The starting design is a nanobody of 113 residues, modelled against a DUF4440 domain-containing protein from Candidatus Pelagibacterales. All three of its CDR loops reach the target, with some help from the framework.

Target sequence: MSILEKLNKAIMEKDGAAAGELVHDDYKMFSHLKGEYVHMGKAGMVEAVSKGMMSPAKYRILFENDEIGFDHAYVTYQDGNTEALMCCWKFKDGKIIEVETGATKIPK

Starting nanobody: QVQLQESGGGLVQAGGSLRLSCAASGNESLLAVMGWYRQAPGKEREFVAAITSSGNTDYADSVKGRFTISRDNAKNTVYLQMNSLKPEDTAVYYCASVLREYWGQGTQVTVSS

Predicted complex (target, then binder):
């Protein structure tokens, strides 16, 4: 399984520990909406996965190699909102070190 | 499904202290990472501090050593202890669910010289 396939599995299973093993200690997220890095990095990601914040559907990897990956999913959050979420992932030393997210809200 | 209500703002002299509180309600996963942002007149809203439900914290460089974020998970309440306040800390302070961008209505902090 690729690193992105393993990550999606961890998210689906709410396995924050498994997600944390895939993620570099210097991990950071760039928010497309705010145009800045989101604070809390790895710790925030692990907590969100463990708490089941995200429910991905129709997951697709658009491209992946040892340095960079792109994926897409329809993500439903615990507030009931769904977004079409595209992510650009960066890898270092076989771990996820950065993501930039872009999302389109799915109207009801 | 997330409601956030800030309190504890007010007028304080430079060098003084204030403690902000944020009462939160909503789904536990949406409150996994809570934080404080602030917005001064004519400026963009900026990050102040964040805390996970397990207690990990992060701070903006401008407040490190002066501000402390904490939370009481039993009460679903997040606190910001602000010490050694400066006039440049004057802003509306917003409580947030960081990962899903739920915001409170804000509380005014004014630091006079």
């Amino acid at each position: 399984m690729s690193i992105l396939e393993k990550l999606n599995k961890a998210i689906m299973e709410k396995d924050g520990a498994a997600a944390g093993e895939l993620v570099h200690d210097d991990y950071k997220m760039f928010s497309h909406l705010k145009g800045e890095y989101v604070h809390m990095g790895k710790a925030g990601m692990v907590e969100a996965v463990s708490k089941g914040m995200m429910s991905p559907a129709k997951y697709r990897i658009l491209f992946e190699n040892d340095e960079i990956g792109f994926d897409h999913a329809y993500v439903t959050y615990q507030d009931g909102n769904t977004e079409a979420l595209m992510c650009c992932w960066k890898f270092k030393d076989g771990k996820i070190i950065e993501v930039e997210t872009g999302a389109t809200k799915i109207p009801k | 499904q997330v409601q956030l209500q800030e309190s504890g703002g007010g007028l304080v002299q430079a060098g003084g202290s204030l403690r902000l509180s944020c009462a939160a309600s909503g789904n536990e996963s949406l409150l996994a990472v809570m934080g404080w942002y602030r917005q001064a007149p004519g400026k963009e809203r900026e990050f102040v501090a964040a805390i996970t439900s397990s207690g990990n914290t992060d701070y903006a460089d401008s407040v490190k050593g002066r501000f402390t974020i904490s939370r009481d998970n039993a009460k679903n309440t997040v606190y910001l202890q602000m010490n050694s306040l400066k006039p440049e800390d004057t802003a509306v302070y917003y409580c947030a669910s960081v990962l899903r961008e739920y915001w409170g209505q804000g509380t005014q902090v004014t630091v006079s010289s």

Numbering runs sequentially along each chain, without an antibody numbering scheme. CDR1 lies against the target's Lys51, Met53, Gln78 and Asp79. CDR2 covers the target's loop residues His39 and Met40 and the helix bearing Ala43 and Glu47. CDR3 reaches the target's Lys34, Met53, Tyr77, Asp79 and Glu83.

Every structure and every effect on binding described here is computed, not measured. Each variant makes one change to the best design so far, called the incumbent, and is compared with it.

We begin with N56S in CDR2, where the binder's Asn56 rests on the target's Ala43. Computed binding stays about level, and the starting design remains the incumbent. The shorter serine only grazes the target's Met40 and Ala43, which suggests that the asparagine's contact contributes little.

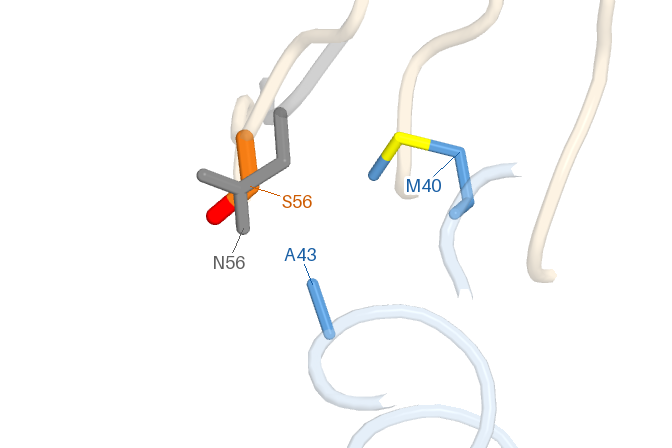
N56S beside the target's Met40 and Ala43, with the old side chain in gray, the new one in orange and target residues in blue. The close-ups each come from a single predicted structure, whose polar contacts are dashed; the description keeps to bonds found in a majority of the models.

L30P alters CDR1, where Leu30 lies against the target's Gln78 and Asp79. This variant is predicted to bind far worse and is dropped. It has no reliable pose from which to read contacts. Proline lacks leucine's reach, restricts the backbone and has no amide hydrogen, so both the packing and the loop's shape may suffer.

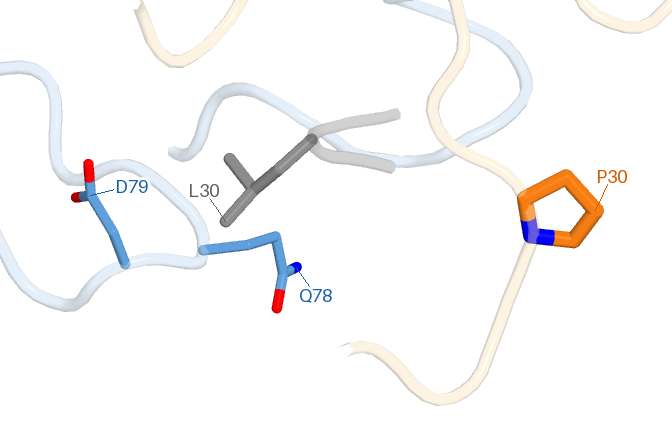
L30P laid onto the earlier design's pose, with the target's Gln78 and Asp79.

Next door, S29A removes the hydroxyl from a serine that sits among the target's Lys51, Met53 and Gln78. The modelled interaction gets stronger, and this variant becomes the incumbent. Alanine keeps the same neighbours. Elsewhere, the binder's Leu99 gains contact with the target's Ala48, while Ser54 loses its backbone hydrogen bond to the target's Glu47. The old hydroxyl had no hydrogen bond to the target, so a methyl group probably suits this partly nonpolar spot better.

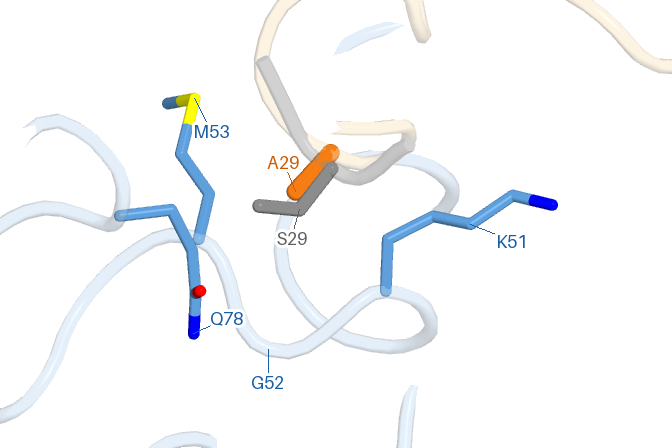
S29A with the target's Lys51, Gly52, Met53 and Gln78.

In CDR3, L99R puts a long, charged side chain in place of the leucine that touches the target's Ala48 and Met53. Computed binding goes down sharply, so Leu99 stays. The complex cannot be placed with confidence. A likely reason is that burying a charge against nonpolar residues costs it water and offers no partner in return.

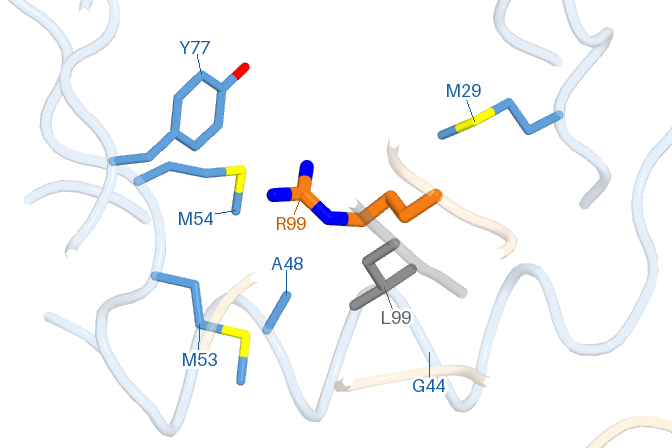
L99R with the target's Met29, Gly44, Ala48, Met53, Met54 and Tyr77.

L99S tries a small polar residue at the same position, again replacing the leucine on the target's Ala48 and Met53. The variant is expected to be a weaker binder and is set aside. Serine still touches Met53 but no longer reaches Ala48. It seems to leave the patch underfilled, a milder penalty than arginine's.

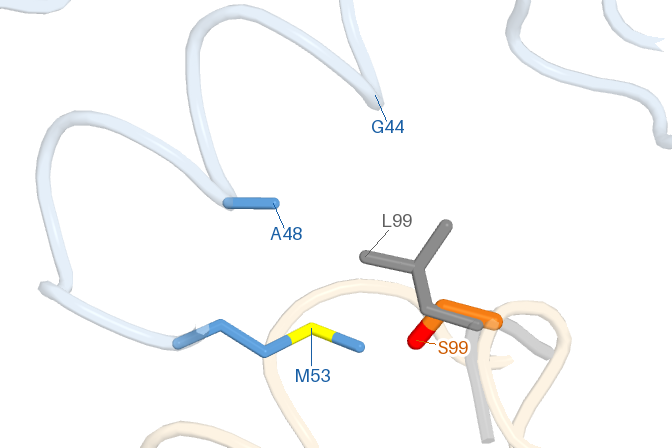
L99S with the target's Gly44, Ala48 and Met53.

S53R changes a CDR2 serine that hydrogen-bonds to the target's Glu47. The modelled interaction becomes much weaker, and the serine is retained. No trustworthy pose emerges. Arginine could in principle pair with glutamate, but it may be too large for a place where serine already reaches its partner, and the target's Lys51 brings a like charge nearby.

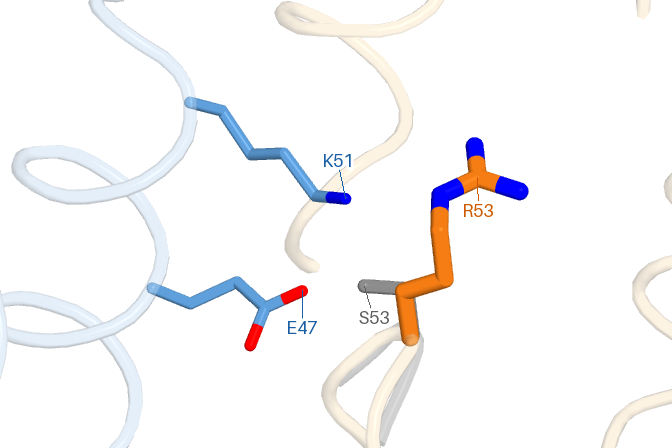
S53R with the target's Glu47 and Lys51.

R100Q neutralizes a CDR3 arginine that, in the incumbent, lies along the target's Met53 and Tyr77 and forms salt bridges with Asp79 and Glu83. The variant is predicted to bind much worse and is discarded. Its placement on the target is uncertain. Glutamine is shorter and cannot form salt bridges, so the loss probably reflects the value of a long, positive side chain beside these acids.

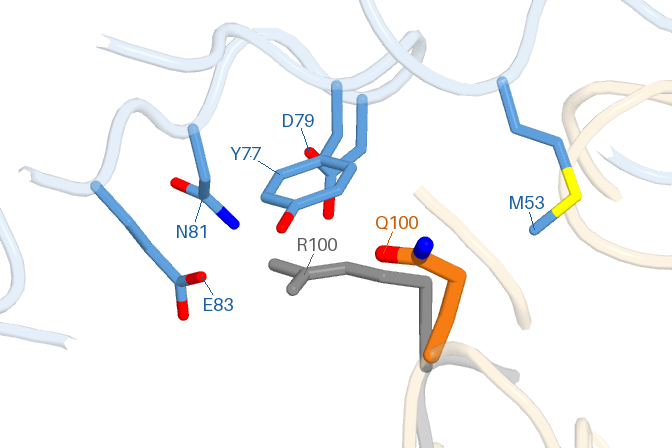
R100Q with the target's Met53, Tyr77, Asp79, Asn81 and Glu83.

N27S shortens a CDR1 asparagine that touches the target's Gln78 and hydrogen-bonds to it. Computed binding goes up, and the new incumbent carries both S29A and N27S. Yet serine hardly meets Gln78, and the binder's Glu28 loses its packing and salt bridge with the target's Lys51. The contacts do not explain the gain, a reminder that a visible hydrogen bond need not be a valuable one.

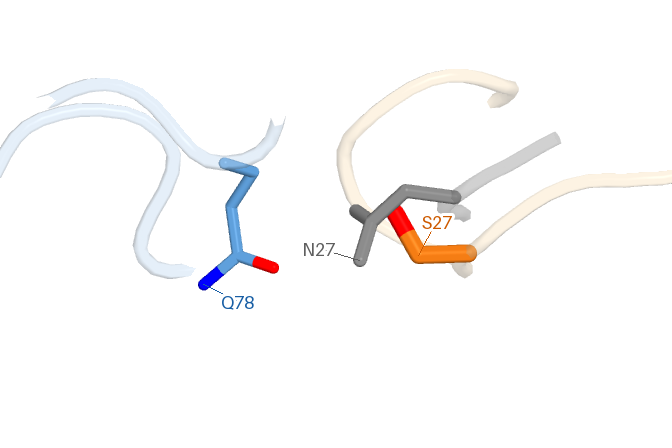
N27S with the target's Gln78.

D58E lengthens a CDR2 acid by one methylene group. In the incumbent, Asp58 hydrogen-bonds to the target's His39 and to the backbone of Met40. The variant is expected to be a stronger binder, so D58E joins the changes carried forward. Glutamate keeps both hydrogen bonds and also packs against His39, and the salt bridge from the binder's Glu28 to the target's Lys51 returns. The extra length plausibly adds contact without sacrificing the polar pairing.

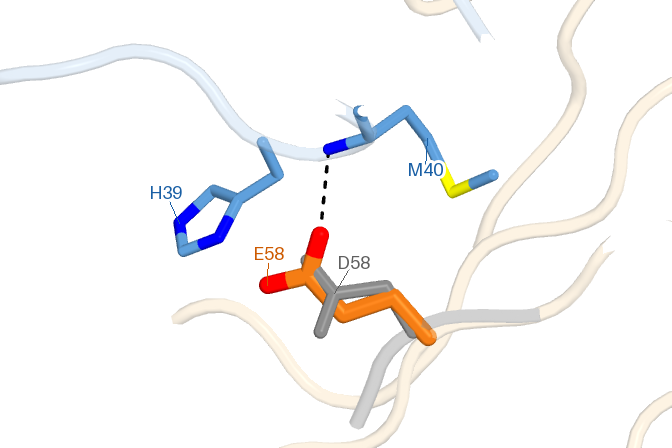
D58E with the target's His39 and Met40.

L99F places an aromatic ring where the binder's leucine meets the target's Ala48 and Met53. The modelled interaction weakens greatly, and the incumbent stands. Phenylalanine touches the target's Val38, Gly44, Met45 and Ala48 but leaves Met53, and the binder's Arg100 stops packing against Asp79. Taken with arginine and serine, this suggests that the position needs leucine's size and shape as well as its nonpolar character.

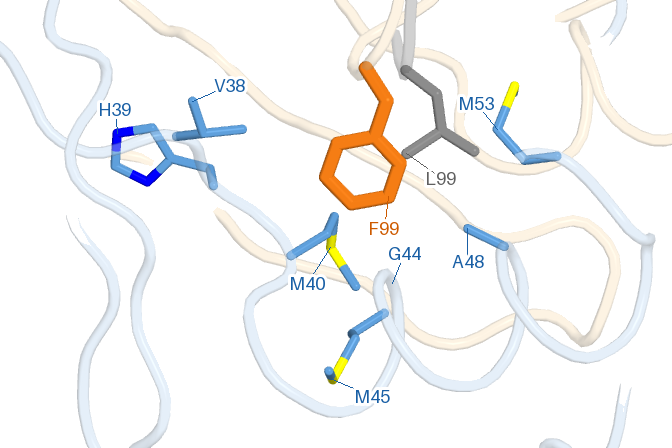
L99F with the target's Val38, His39, Met40, Gly44, Met45, Ala48 and Met53.

N56S now comes up on the current incumbent, whose Asn56 still rests on the target's Ala43. Predicted binding is essentially unchanged, and the change is not kept. Serine again just brushes Met40 and Ala43. The same result in two backgrounds supports the view that this contact is peripheral.

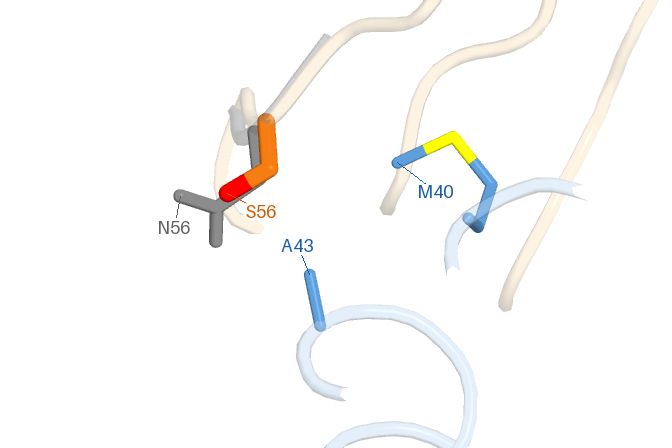
N56S in the newer background, with the target's Met40 and Ala43.

S54K replaces the other CDR2 serine that hydrogen-bonds to the target's Glu47. The variant is predicted to bind about as well as the incumbent, which stays. Lysine lies against Glu47 and hydrogen-bonds to it through the backbone, while the binder's Glu28 loses its salt bridge to Lys51. Position 54 apparently has room for a long side chain, although the added charge brings no net benefit.

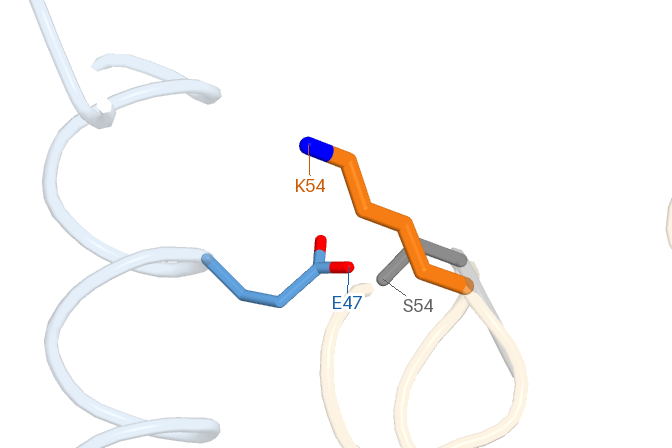
S54K with the target's Glu47.

Y102R changes the CDR3 tyrosine that rests on the target's Asp79 and hydrogen-bonds to it. Computed binding falls steeply, and the tyrosine is kept. Instead of pairing with Asp79, arginine ends up near the target's Lys105, a like charge. The binder's Leu30 loses Met53 and Gln78, and Leu99 loses Ala48. New hydrogen bonds from the binder's Ser27 to Gln78 and from its Glu101 to the target's Ser31 do not compensate. The tyrosine may help hold the whole binder in register.

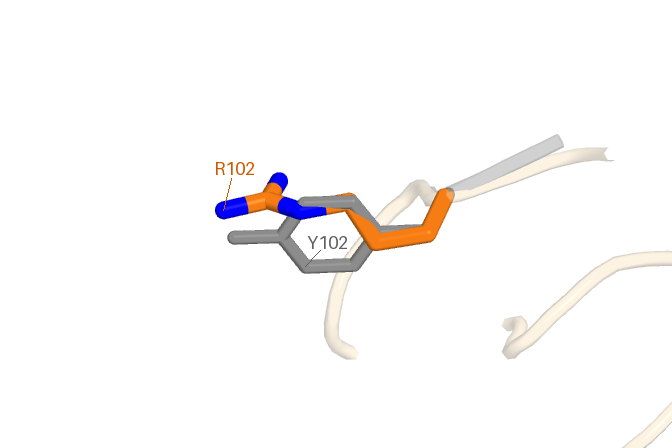
Y102R with the old binder laid onto the new pose, where no target residue is close enough to be drawn.

V33I adds a methyl group to a CDR1 valine that, in the incumbent, makes only glancing contact with the target's Met40 and Gly44. The modelled interaction is about as strong as before, so valine stays. Isoleucine settles against Gly44, but the binder's Thr52 loses contact with Ala43. The small gain and loss may simply cancel.

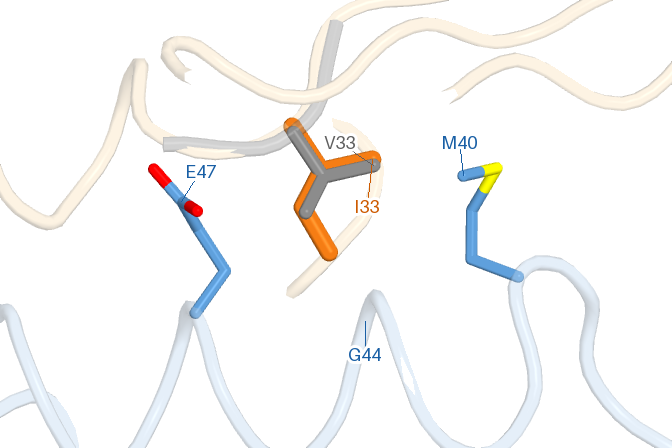
V33I with the target's Met40, Gly44 and Glu47.

A29Y brings a large ring to the spot where the binder's alanine sits among the target's Lys51, Met53 and Gln78. This variant is expected to be a far weaker binder and is rejected. Tyrosine reaches Met53 and Tyr77, and the binder's Ser53 gains a backbone hydrogen bond to Glu47, but Leu30 comes away from Met53, Gln78 and Asp79. The ring seems to crowd out its neighbour. Together with S29A, this points to a site suited to something small and nonpolar.

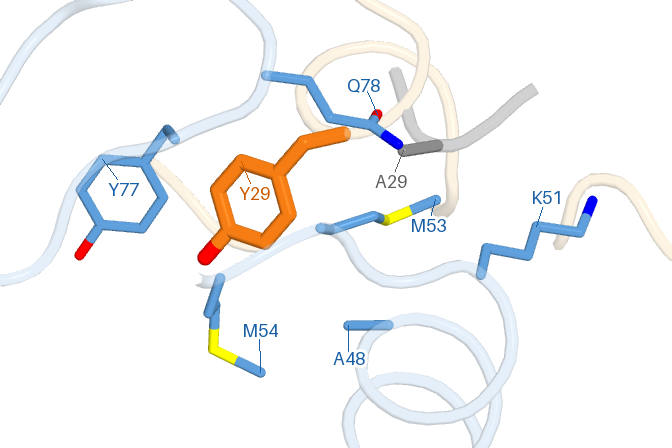
A29Y with the target's Ala48, Lys51, Met53, Met54, Tyr77 and Gln78.

T52I makes a CDR2 residue larger and wholly nonpolar where threonine lies on the target's Ala43 and Glu47. The variant is predicted to bind far worse, leaving the incumbent in place. Isoleucine keeps those neighbours and adds Gly44, but the binder's Ser54 loses its hydrogen bond to Glu47. Extra bulk without a hydroxyl may disturb the loop's fit around that glutamate. The lost bond alone is a doubtful explanation, since Ser54 itself can be replaced.

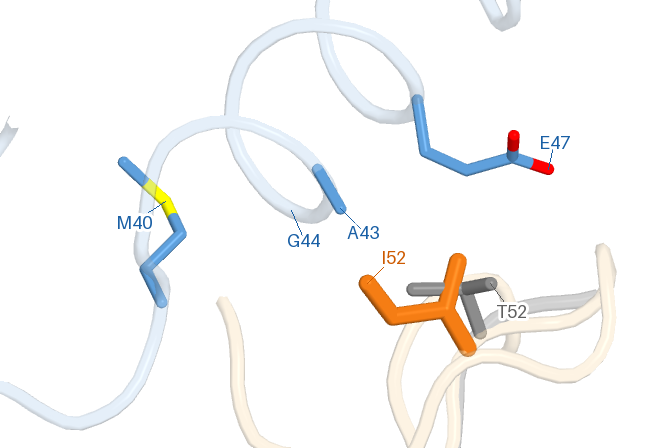
T52I with the target's Met40, Ala43, Gly44 and Glu47.

S54R offers arginine in place of the serine at position 54, which hydrogen-bonds to the target's Glu47. Computed binding hardly moves, and the change is not adopted. Arginine lies along Glu47 and forms a salt bridge with it, but, as with lysine, the bridge between the binder's Glu28 and the target's Lys51 disappears. One ion pair may be traded for another.

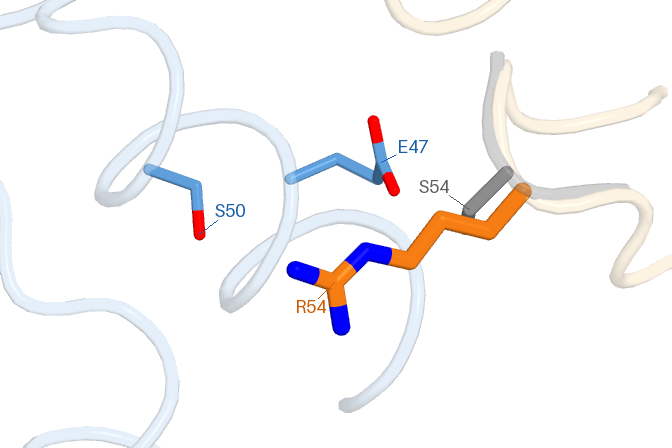
S54R with the target's Glu47 and Ser50.

The best design overall carries S29A, N27S and D58E. It is predicted to bind far better than the starting nanobody, and its interface is modelled with confidence.

Final nanobody: QVQLQESGGGLVQAGGSLRLSCAASGSEALLAVMGWYRQAPGKEREFVAAITSSGNTEYADSVKGRFTISRDNAKNTVYLQMNSLKPEDTAVYYCASVLREYWGQGTQVTVSS

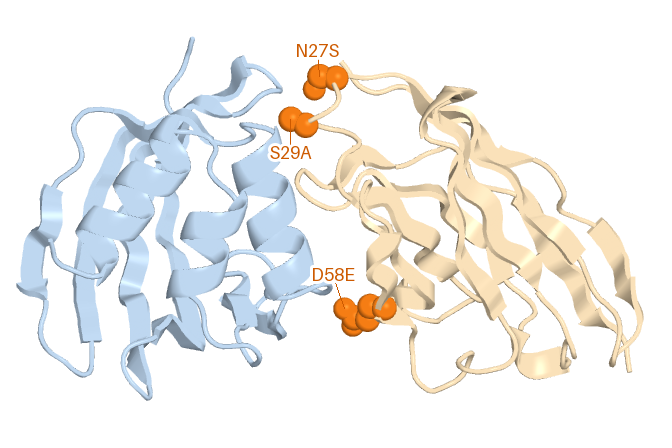
The whole final complex, with the target in pale blue, the binder in pale orange and the side chains that differ from the start as orange spheres.

For this target, the predictions favor closely fitted nonpolar side chains around its Met53: a small alanine at binder position 29, leucine at 30 and leucine at 99, which also reaches Ala48. They favor the binder's Arg100 and Tyr102 at the target's Asp79, supplying a salt bridge and a hydrogen bond along with packing. Against the target's Glu47 they favor compact hydroxyl-bearing residues, Thr52 and Ser53, and at its His39 and Met40 they prefer the longer glutamate to aspartate at binder position 58. Serine is preferred to asparagine at 27, for reasons that remain unclear, while positions 33, 54 and 56 tolerate the changes tried.

The predictions argue against proline at 30, extra bulk at 29, 52 or 53, a charged, aromatic or undersized residue at 99, and loss of the charge at 100. They also give no support to adding a positive residue merely because an acid is near: arginine is neutral at 54 and very costly at 53 and 102.